# An antibody Fv against a ubiquitin-like domain

The target is a ubiquitin-like domain-containing protein, possibly represented here by a single domain. The binding site spans a helix, the strands beside it and the neighbouring loops, where hydrophobic side chains lie among charged and polar ones.

Target sequence: MFEEDEFDEDLEDVAEKTPSISAKTPIPPPVVKGKKINLFFMSTIGPGEKKEKLGINTGNRVGDIKTTVGNLFGLNSPDFHLSYGGVTMDEANPLQDYDVGDGDTVLLIPASTAG

Starting Fv: VH: QVQLQESGPGLVKPSETLSLTCTVSGGSIRNLNLWWGWIRQPPGKGLEWIGSIAYNEIDMYNPSLKSRVTISVDTSKNQFSLKMNSMTAADTAVYYCARGPVSTDTKKTGGTYQYFDYWGQGTLVTVSS VL: QSALTQPPSVSGAPGQRVAISCTGSSANISPDNYVHWYQQLPRTAPKLLIYGSSNRASGVPDRFSGSQSGTSASLVITGLQPEDEADYFCQSRDITRQMLVFGTGTKVTVL

Nothing here is measured in a laboratory: every structure and every effect on binding comes from computational prediction. Numbering runs sequentially along each chain and follows no antibody scheme. Binder residues carry the prefix VH or VL, and unprefixed residues belong to the target. Each mutant is built on and compared with the current lead, the best design up to that point, which is initially the starting Fv.

## The CDR3 loops

Introduced into the binder, glutamine in place of VL Arg93 gives a compromised predicted affinity. The arginine, in CDR-L3, lies against target Glu52 and forms a salt bridge with it. Glutamine is polar but cannot supply that positive charge, a plausible cause of the decline. The mutant's placement is too uncertain for new contacts to be read, and the edit is dropped.

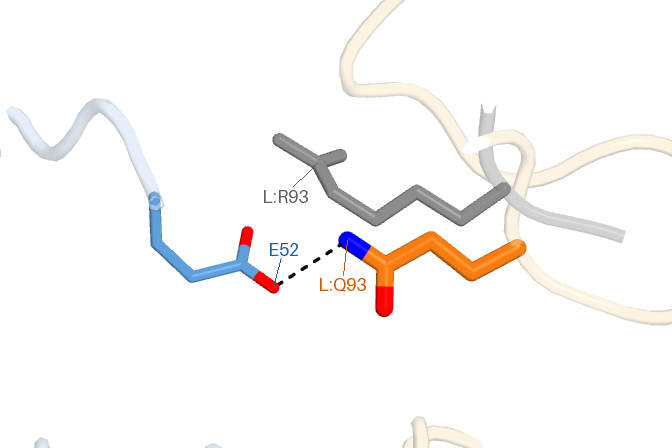
Glutamine in place of VL Arg93 near target Glu52, with the old side chain gray, the new one orange and target residues blue, as in all close-ups. Only one of the repeated predictions is pictured each time, with dashes for its possible hydrogen bonds; the text counts only contacts that most of the models share.

Methionine in place of VH Tyr113 leaves predicted affinity about where it was. Neither side chain makes a lasting contact with the target from this CDR-H3 position, which may explain the indifference. The binder shifts and VH Thr112 comes to rest against Phe73, without evident benefit. The current lead keeps its tyrosine.

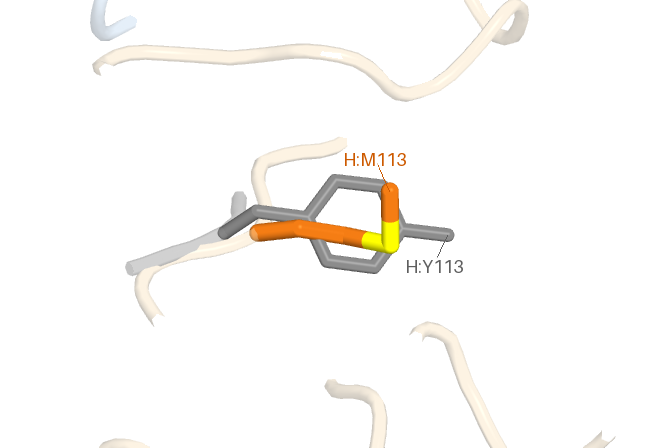
Methionine in place of VH Tyr113, with the old binder laid onto the new pose and no target residue close enough to draw.

## CDR-H2 between strand and helix

With glutamine in place of VH Asp59, the binder is predicted to underperform the current lead. The aspartate forms a salt bridge with Lys36, while its backbone hydrogen-bonds to the backbone of Gly55. Glutamine retains the backbone bond and leans on Gly55, but the salt bridge goes. The pose also moves, and VH Glu57 loses its backbone hydrogen bond to Lys36. A negative charge seems useful beside this lysine, and the aspartate stays.

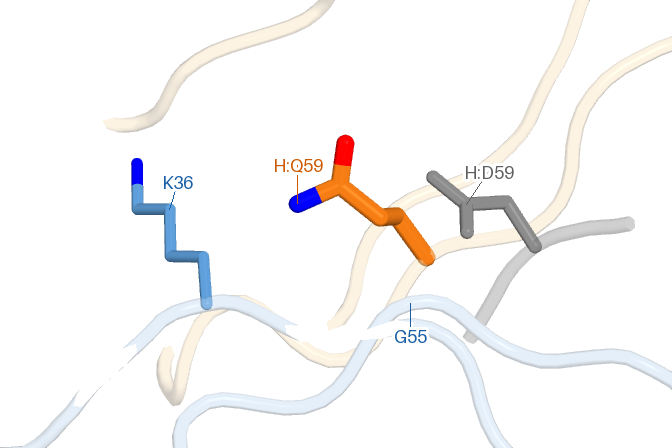
Glutamine in place of VH Asp59, with target Lys36 and Gly55.

Computed affinity with valine in place of VH Ile58 turns out essentially unchanged. Isoleucine nestles among Leu54, Ile56, Ile65 and Thr68, a largely hydrophobic pocket between strand and helix. Valine, shorter by a carbon, keeps these contacts except for Ile65, and VH Asn56 gains a hydrogen bond to the backbone of Asp64. The pocket appears to accept a slightly smaller aliphatic residue, but the edit is not adopted.

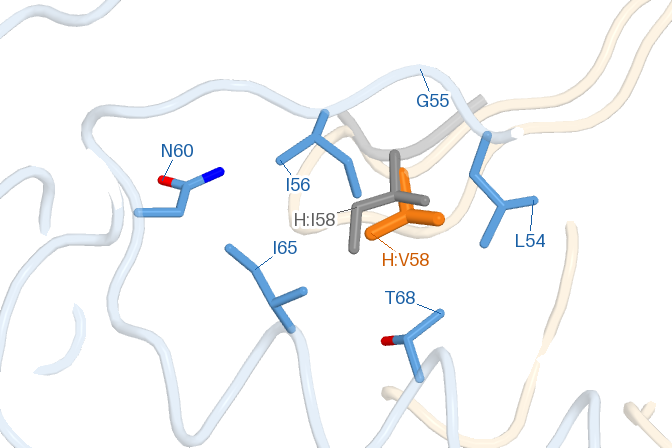
Valine in place of VH Ile58, with target Leu54, Gly55, Ile56, Asn60, Ile65 and Thr68.

Modelled binding strength for the mutant with phenylalanine in place of VH Ile58 seems lower than for the current lead. No reliable binding arrangement emerges. Since isoleucine and valine both fit, the rigid aromatic ring is probably too bulky for the pocket, despite being hydrophobic. Isoleucine is retained.

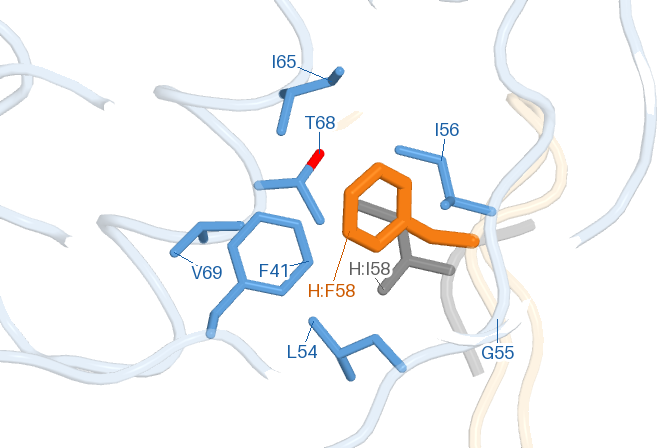
Phenylalanine in place of VH Ile58, with target Phe41, Leu54, Gly55, Ile56, Ile65, Thr68 and Val69.

Glycine in place of VH Glu57 improves predicted affinity. The glutamate's hydrogen bond to target Asn57 disappears, while the backbone bond to Lys36 survives. The binder resettles, and VL Gln98 gives up its packing against Glu52 and its hydrogen bond to the Lys53 backbone. These losses do not explain a gain, although glycine's small size and backbone freedom may let the loop sit more comfortably. This mutant becomes the current lead.

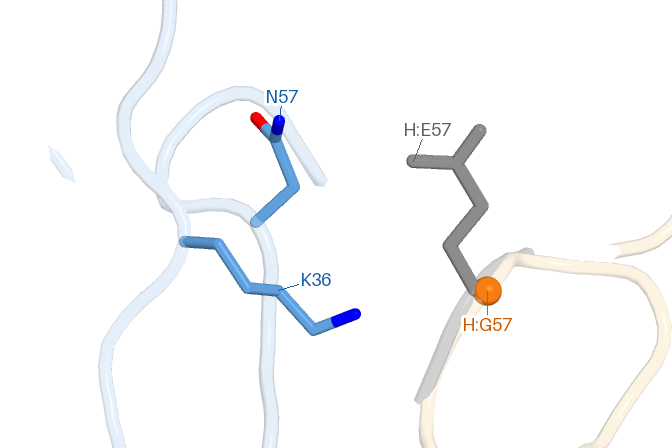
Glycine in place of VH Glu57, with target Lys36 and Asn57.

## The charged strands and the helix edge

Glycine in place of VL Arg93 lowers predicted affinity sharply. Both the packing and the salt bridge with Glu52 vanish, and glycine makes no persistent contact of its own. In the shifted pose VL Gln98 regains its bond to the Lys53 backbone, which evidently does not compensate. Together with the glutamine mutant, this suggests that the position needs a long, positively charged side chain. Arginine stays.

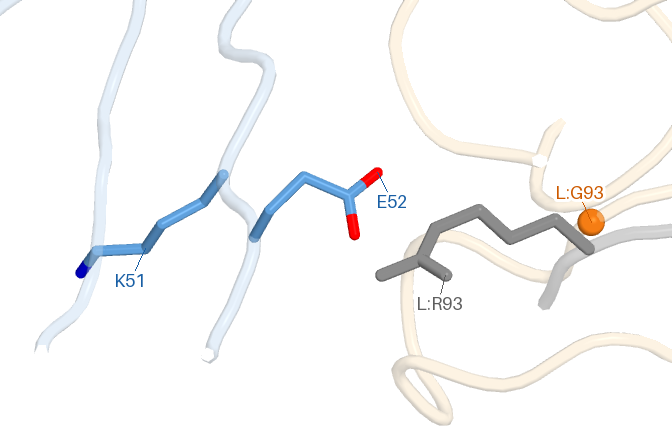
Glycine in place of VL Arg93, with target Lys51 and Glu52.

Carrying both isoleucine in place of VH Leu32 and serine in place of VH Asp59, the binder is expected to underperform the current lead. In CDR-H1, leucine rests on Thr67 of the helix, whereas isoleucine makes only a backbone hydrogen bond to Asn71. Serine preserves the backbone pairing with Gly55 but loses the Lys36 salt bridge and a further bond to the Gly55 backbone. The pose changes, and VH Asn33 no longer bonds to Asn71. The decline fits the earlier loss of charge at VH position 59, but cannot be assigned to either edit alone. Neither is kept.

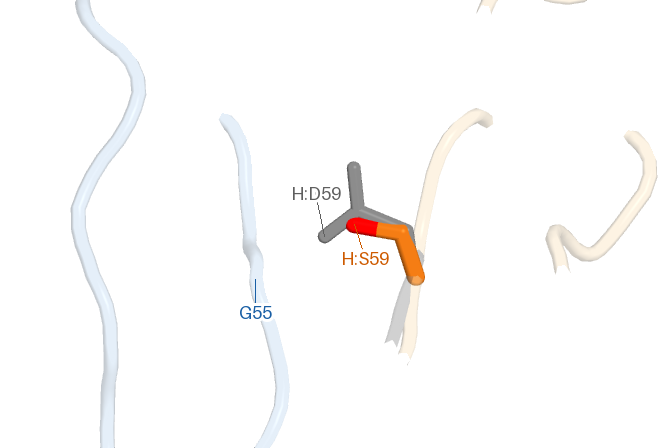
Serine in place of VH Asp59 beside target Gly55, with the old binder laid onto the new pose.

## CDR-H2 and the surrounding loops

Predicted affinity with valine in place of VH Gly57 turns out much lower. Glycine contributes a backbone hydrogen bond to Lys36, and with valine the complex cannot be modelled with any certainty. A side chain that branches next to the backbone may crowd this spot or restrict the loop's shape. Glycine remains.

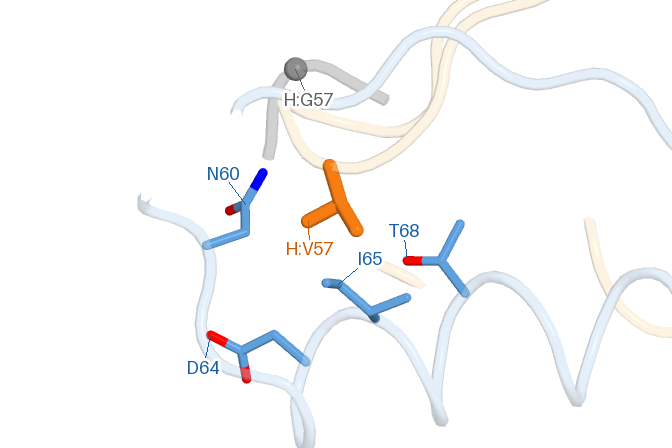
Valine in place of VH Gly57, laid onto the earlier design's pose, with target Asn60, Asp64, Ile65 and Thr68.

Computed binding strength with leucine in place of VH Gly57 seems far below that of the current lead. The bond to Lys36 gives way to a backbone pairing with target Asn57, and leucine presses against Asn60, Asp64 and Ile65. As the binder moves, VH Leu32 leaves Thr67, VH Asn56 loses its bond to Thr68, and VH Ile58 loses Ile65. VH Lys66 also approaches the like-charged Lys53. Glycine outdoes glutamate, valine and leucine here, suggesting that a side chain costs more in overall fit than it earns locally. The edit is discarded.

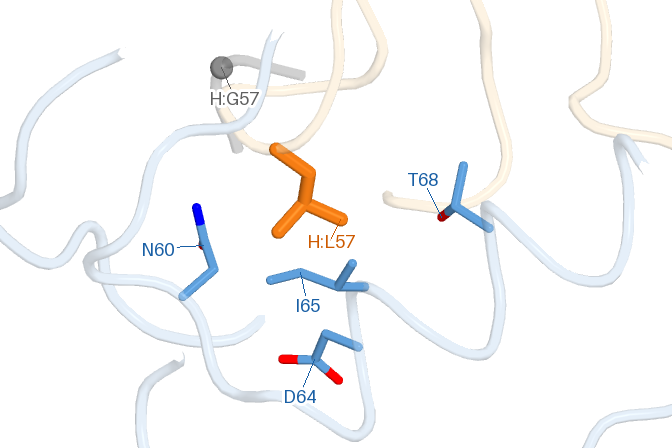
Leucine in place of VH Gly57, with the old binder laid onto the new pose and target Asn60, Asp64, Ile65 and Thr68.

Introduced together, glycine in place of VH Asn33 and glutamine in place of VL Arg93 give a severely compromised predicted affinity. The edits remove the side chains that hydrogen-bond to Asn71 and pair with Glu52, respectively, and the resulting pose is unreliable. The glutamine edit was unfavourable alone in the starting Fv, but the share due to the glycine is unknown. Both are dropped.

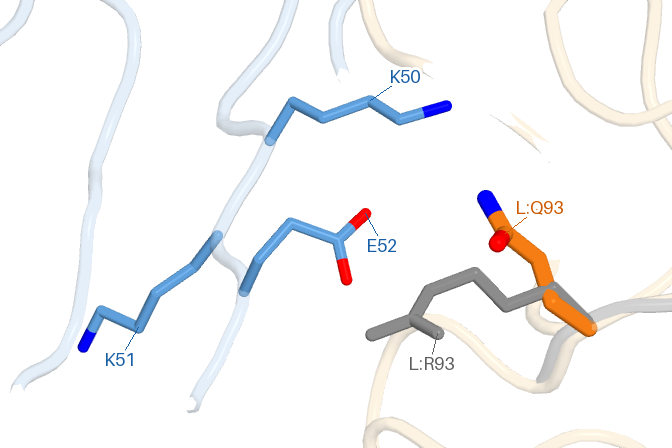
Glutamine in place of VL Arg93, laid onto the earlier design's pose, with target Lys50, Lys51 and Glu52.

## The pocket and its rim

Tyrosine in place of VH Thr109, combined with leucine in place of VL Gln98, raises predicted affinity. The CDR-H3 threonine only grazes Phe73, whereas tyrosine reaches the loop at Gly46 and Pro47. The CDR-L3 glutamine brushes Phe40, Lys51, Glu52 and Lys53, whereas leucine settles against Phe40 and Lys51. An aromatic ring suits a proline surface, and leucine suits phenylalanine and the aliphatic part of lysine. Either edit or both could account for the gain, and both enter the current lead.

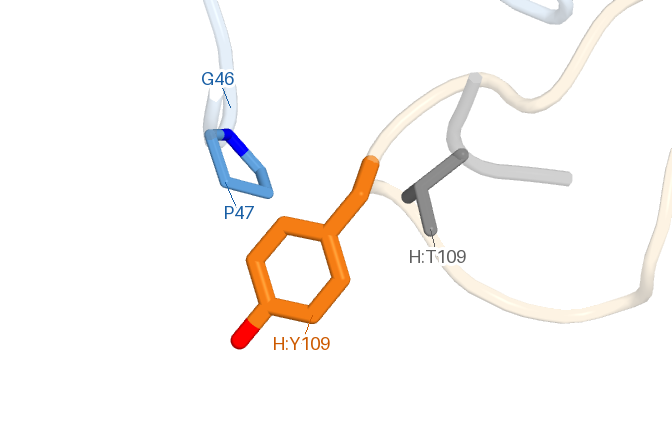
Tyrosine in place of VH Thr109, with the old binder laid onto the new pose and target Gly46 and Pro47.

With arginine in place of VH Ile58, the binder is predicted to fall far short of the current lead. Isoleucine's packing with Leu54, Ile56, Ile65 and Thr68 gives way to a complex with no dependable pose. A long, charged side chain is probably a poor match for a pocket that accepts valine but disfavours phenylalanine. Isoleucine stays.

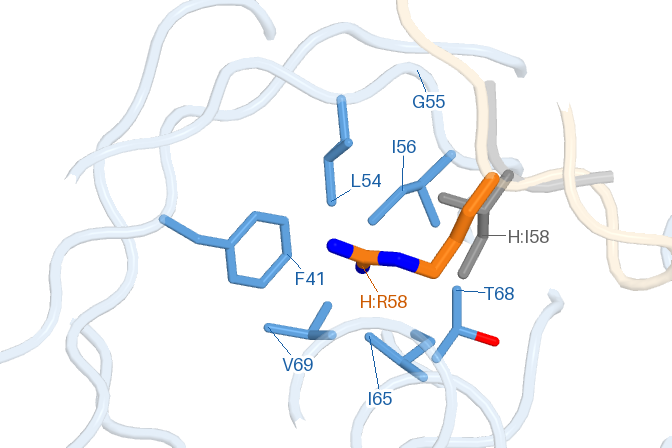
Arginine in place of VH Ile58, laid onto the earlier design's pose, with target Phe41, Leu54, Gly55, Ile56, Ile65, Thr68 and Val69.

Modelled affinity with arginine in place of VH Gln114 turns out higher. This CDR-H3 glutamine lies against Leu72, and arginine keeps that contact while adding a salt bridge to Glu52. Elsewhere, VH Tyr109 gains a hydrogen bond to Asp79 and the VH Gly110 backbone gains one to Lys50, while VH Val102 leaves Asn71. Arginine probably suits the position because its stem can cover the leucine while its charged tip reaches the glutamate. The mutant becomes the current lead.

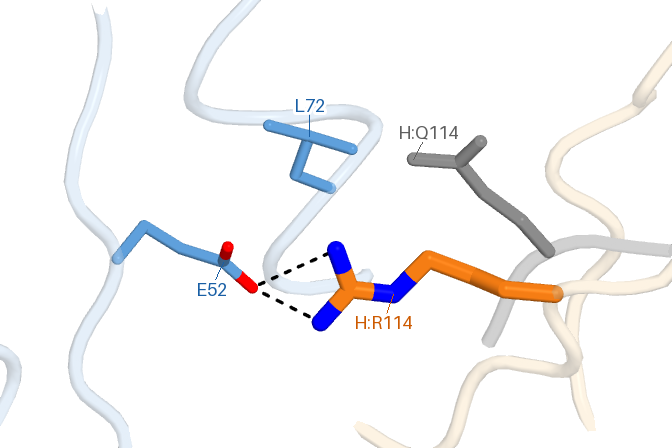
Arginine in place of VH Gln114, with target Glu52 and Leu72.

Predicted binding strength with alanine in place of VH Leu32 seems level with the current lead. Packing against Thr67 is lost, but the backbone hydrogen bond to Asn71 persists. VH Tyr109 exchanges its bond to Asp79 for contact with Ile45. The leucine side chain appears to contribute little, though with no gain from the edit it is retained.

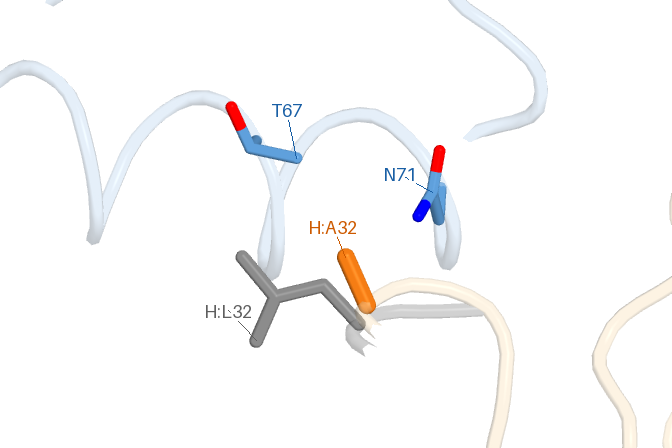
Alanine in place of VH Leu32, with the old binder laid onto the new pose and target Thr67 and Asn71.

## The assembled interface

The best design overall carries glycine in place of VH Glu57, tyrosine in place of VH Thr109, arginine in place of VH Gln114 and leucine in place of VL Gln98. Its predicted binding is far better than that of the starting Fv, and its interface is modelled with confidence.

Final Fv: VH: QVQLQESGPGLVKPSETLSLTCTVSGGSIRNLNLWWGWIRQPPGKGLEWIGSIAYNGIDMYNPSLKSRVTISVDTSKNQFSLKMNSMTAADTAVYYCARGPVSTDTKKYGGTYRYFDYWGQGTLVTVSS VL: QSALTQPPSVSGAPGQRVAISCTGSSANISPDNYVHWYQQLPRTAPKLLIYGSSNRASGVPDRFSGSQSGTSASLVITGLQPEDEADYFCQSRDITRLMLVFGTGTKVTVL

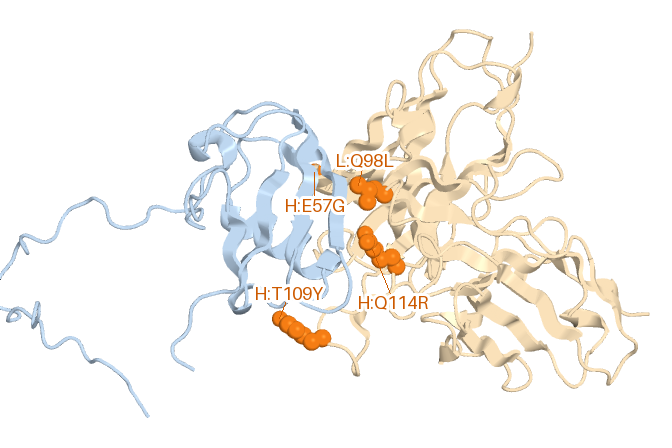
The final complex, with the target pale blue, the binder pale orange and side chains that differ from the start shown as orange spheres.

The predictions favour a compact aliphatic residue, isoleucine or valine, at VH position 58, in the pocket lined by Leu54, Ile56, Ile65 and Thr68. On either side of it they favour glycine at VH position 57 and aspartate at VH position 59, which pairs with Lys36. They also favour positive charge around Glu52, supplied by VL Arg93 and VH Arg114.

VH Tyr109 and VL Leu98 are favoured as a pair. In the final model the tyrosine lies against Leu75 and hydrogen-bonds to Asp79 and the Asn76 backbone, while the leucine covers Phe40 and Lys51. VH Trp35 and VH Met60 provide packing around Leu72, though neither is varied here. VH positions 32 and 113 appear more permissive, accepting alanine and methionine respectively.

The predictions argue against aromatic bulk or positive charge in the pocket, branched hydrophobic side chains at VH position 57, and removal of the charges that face Lys36 and Glu52.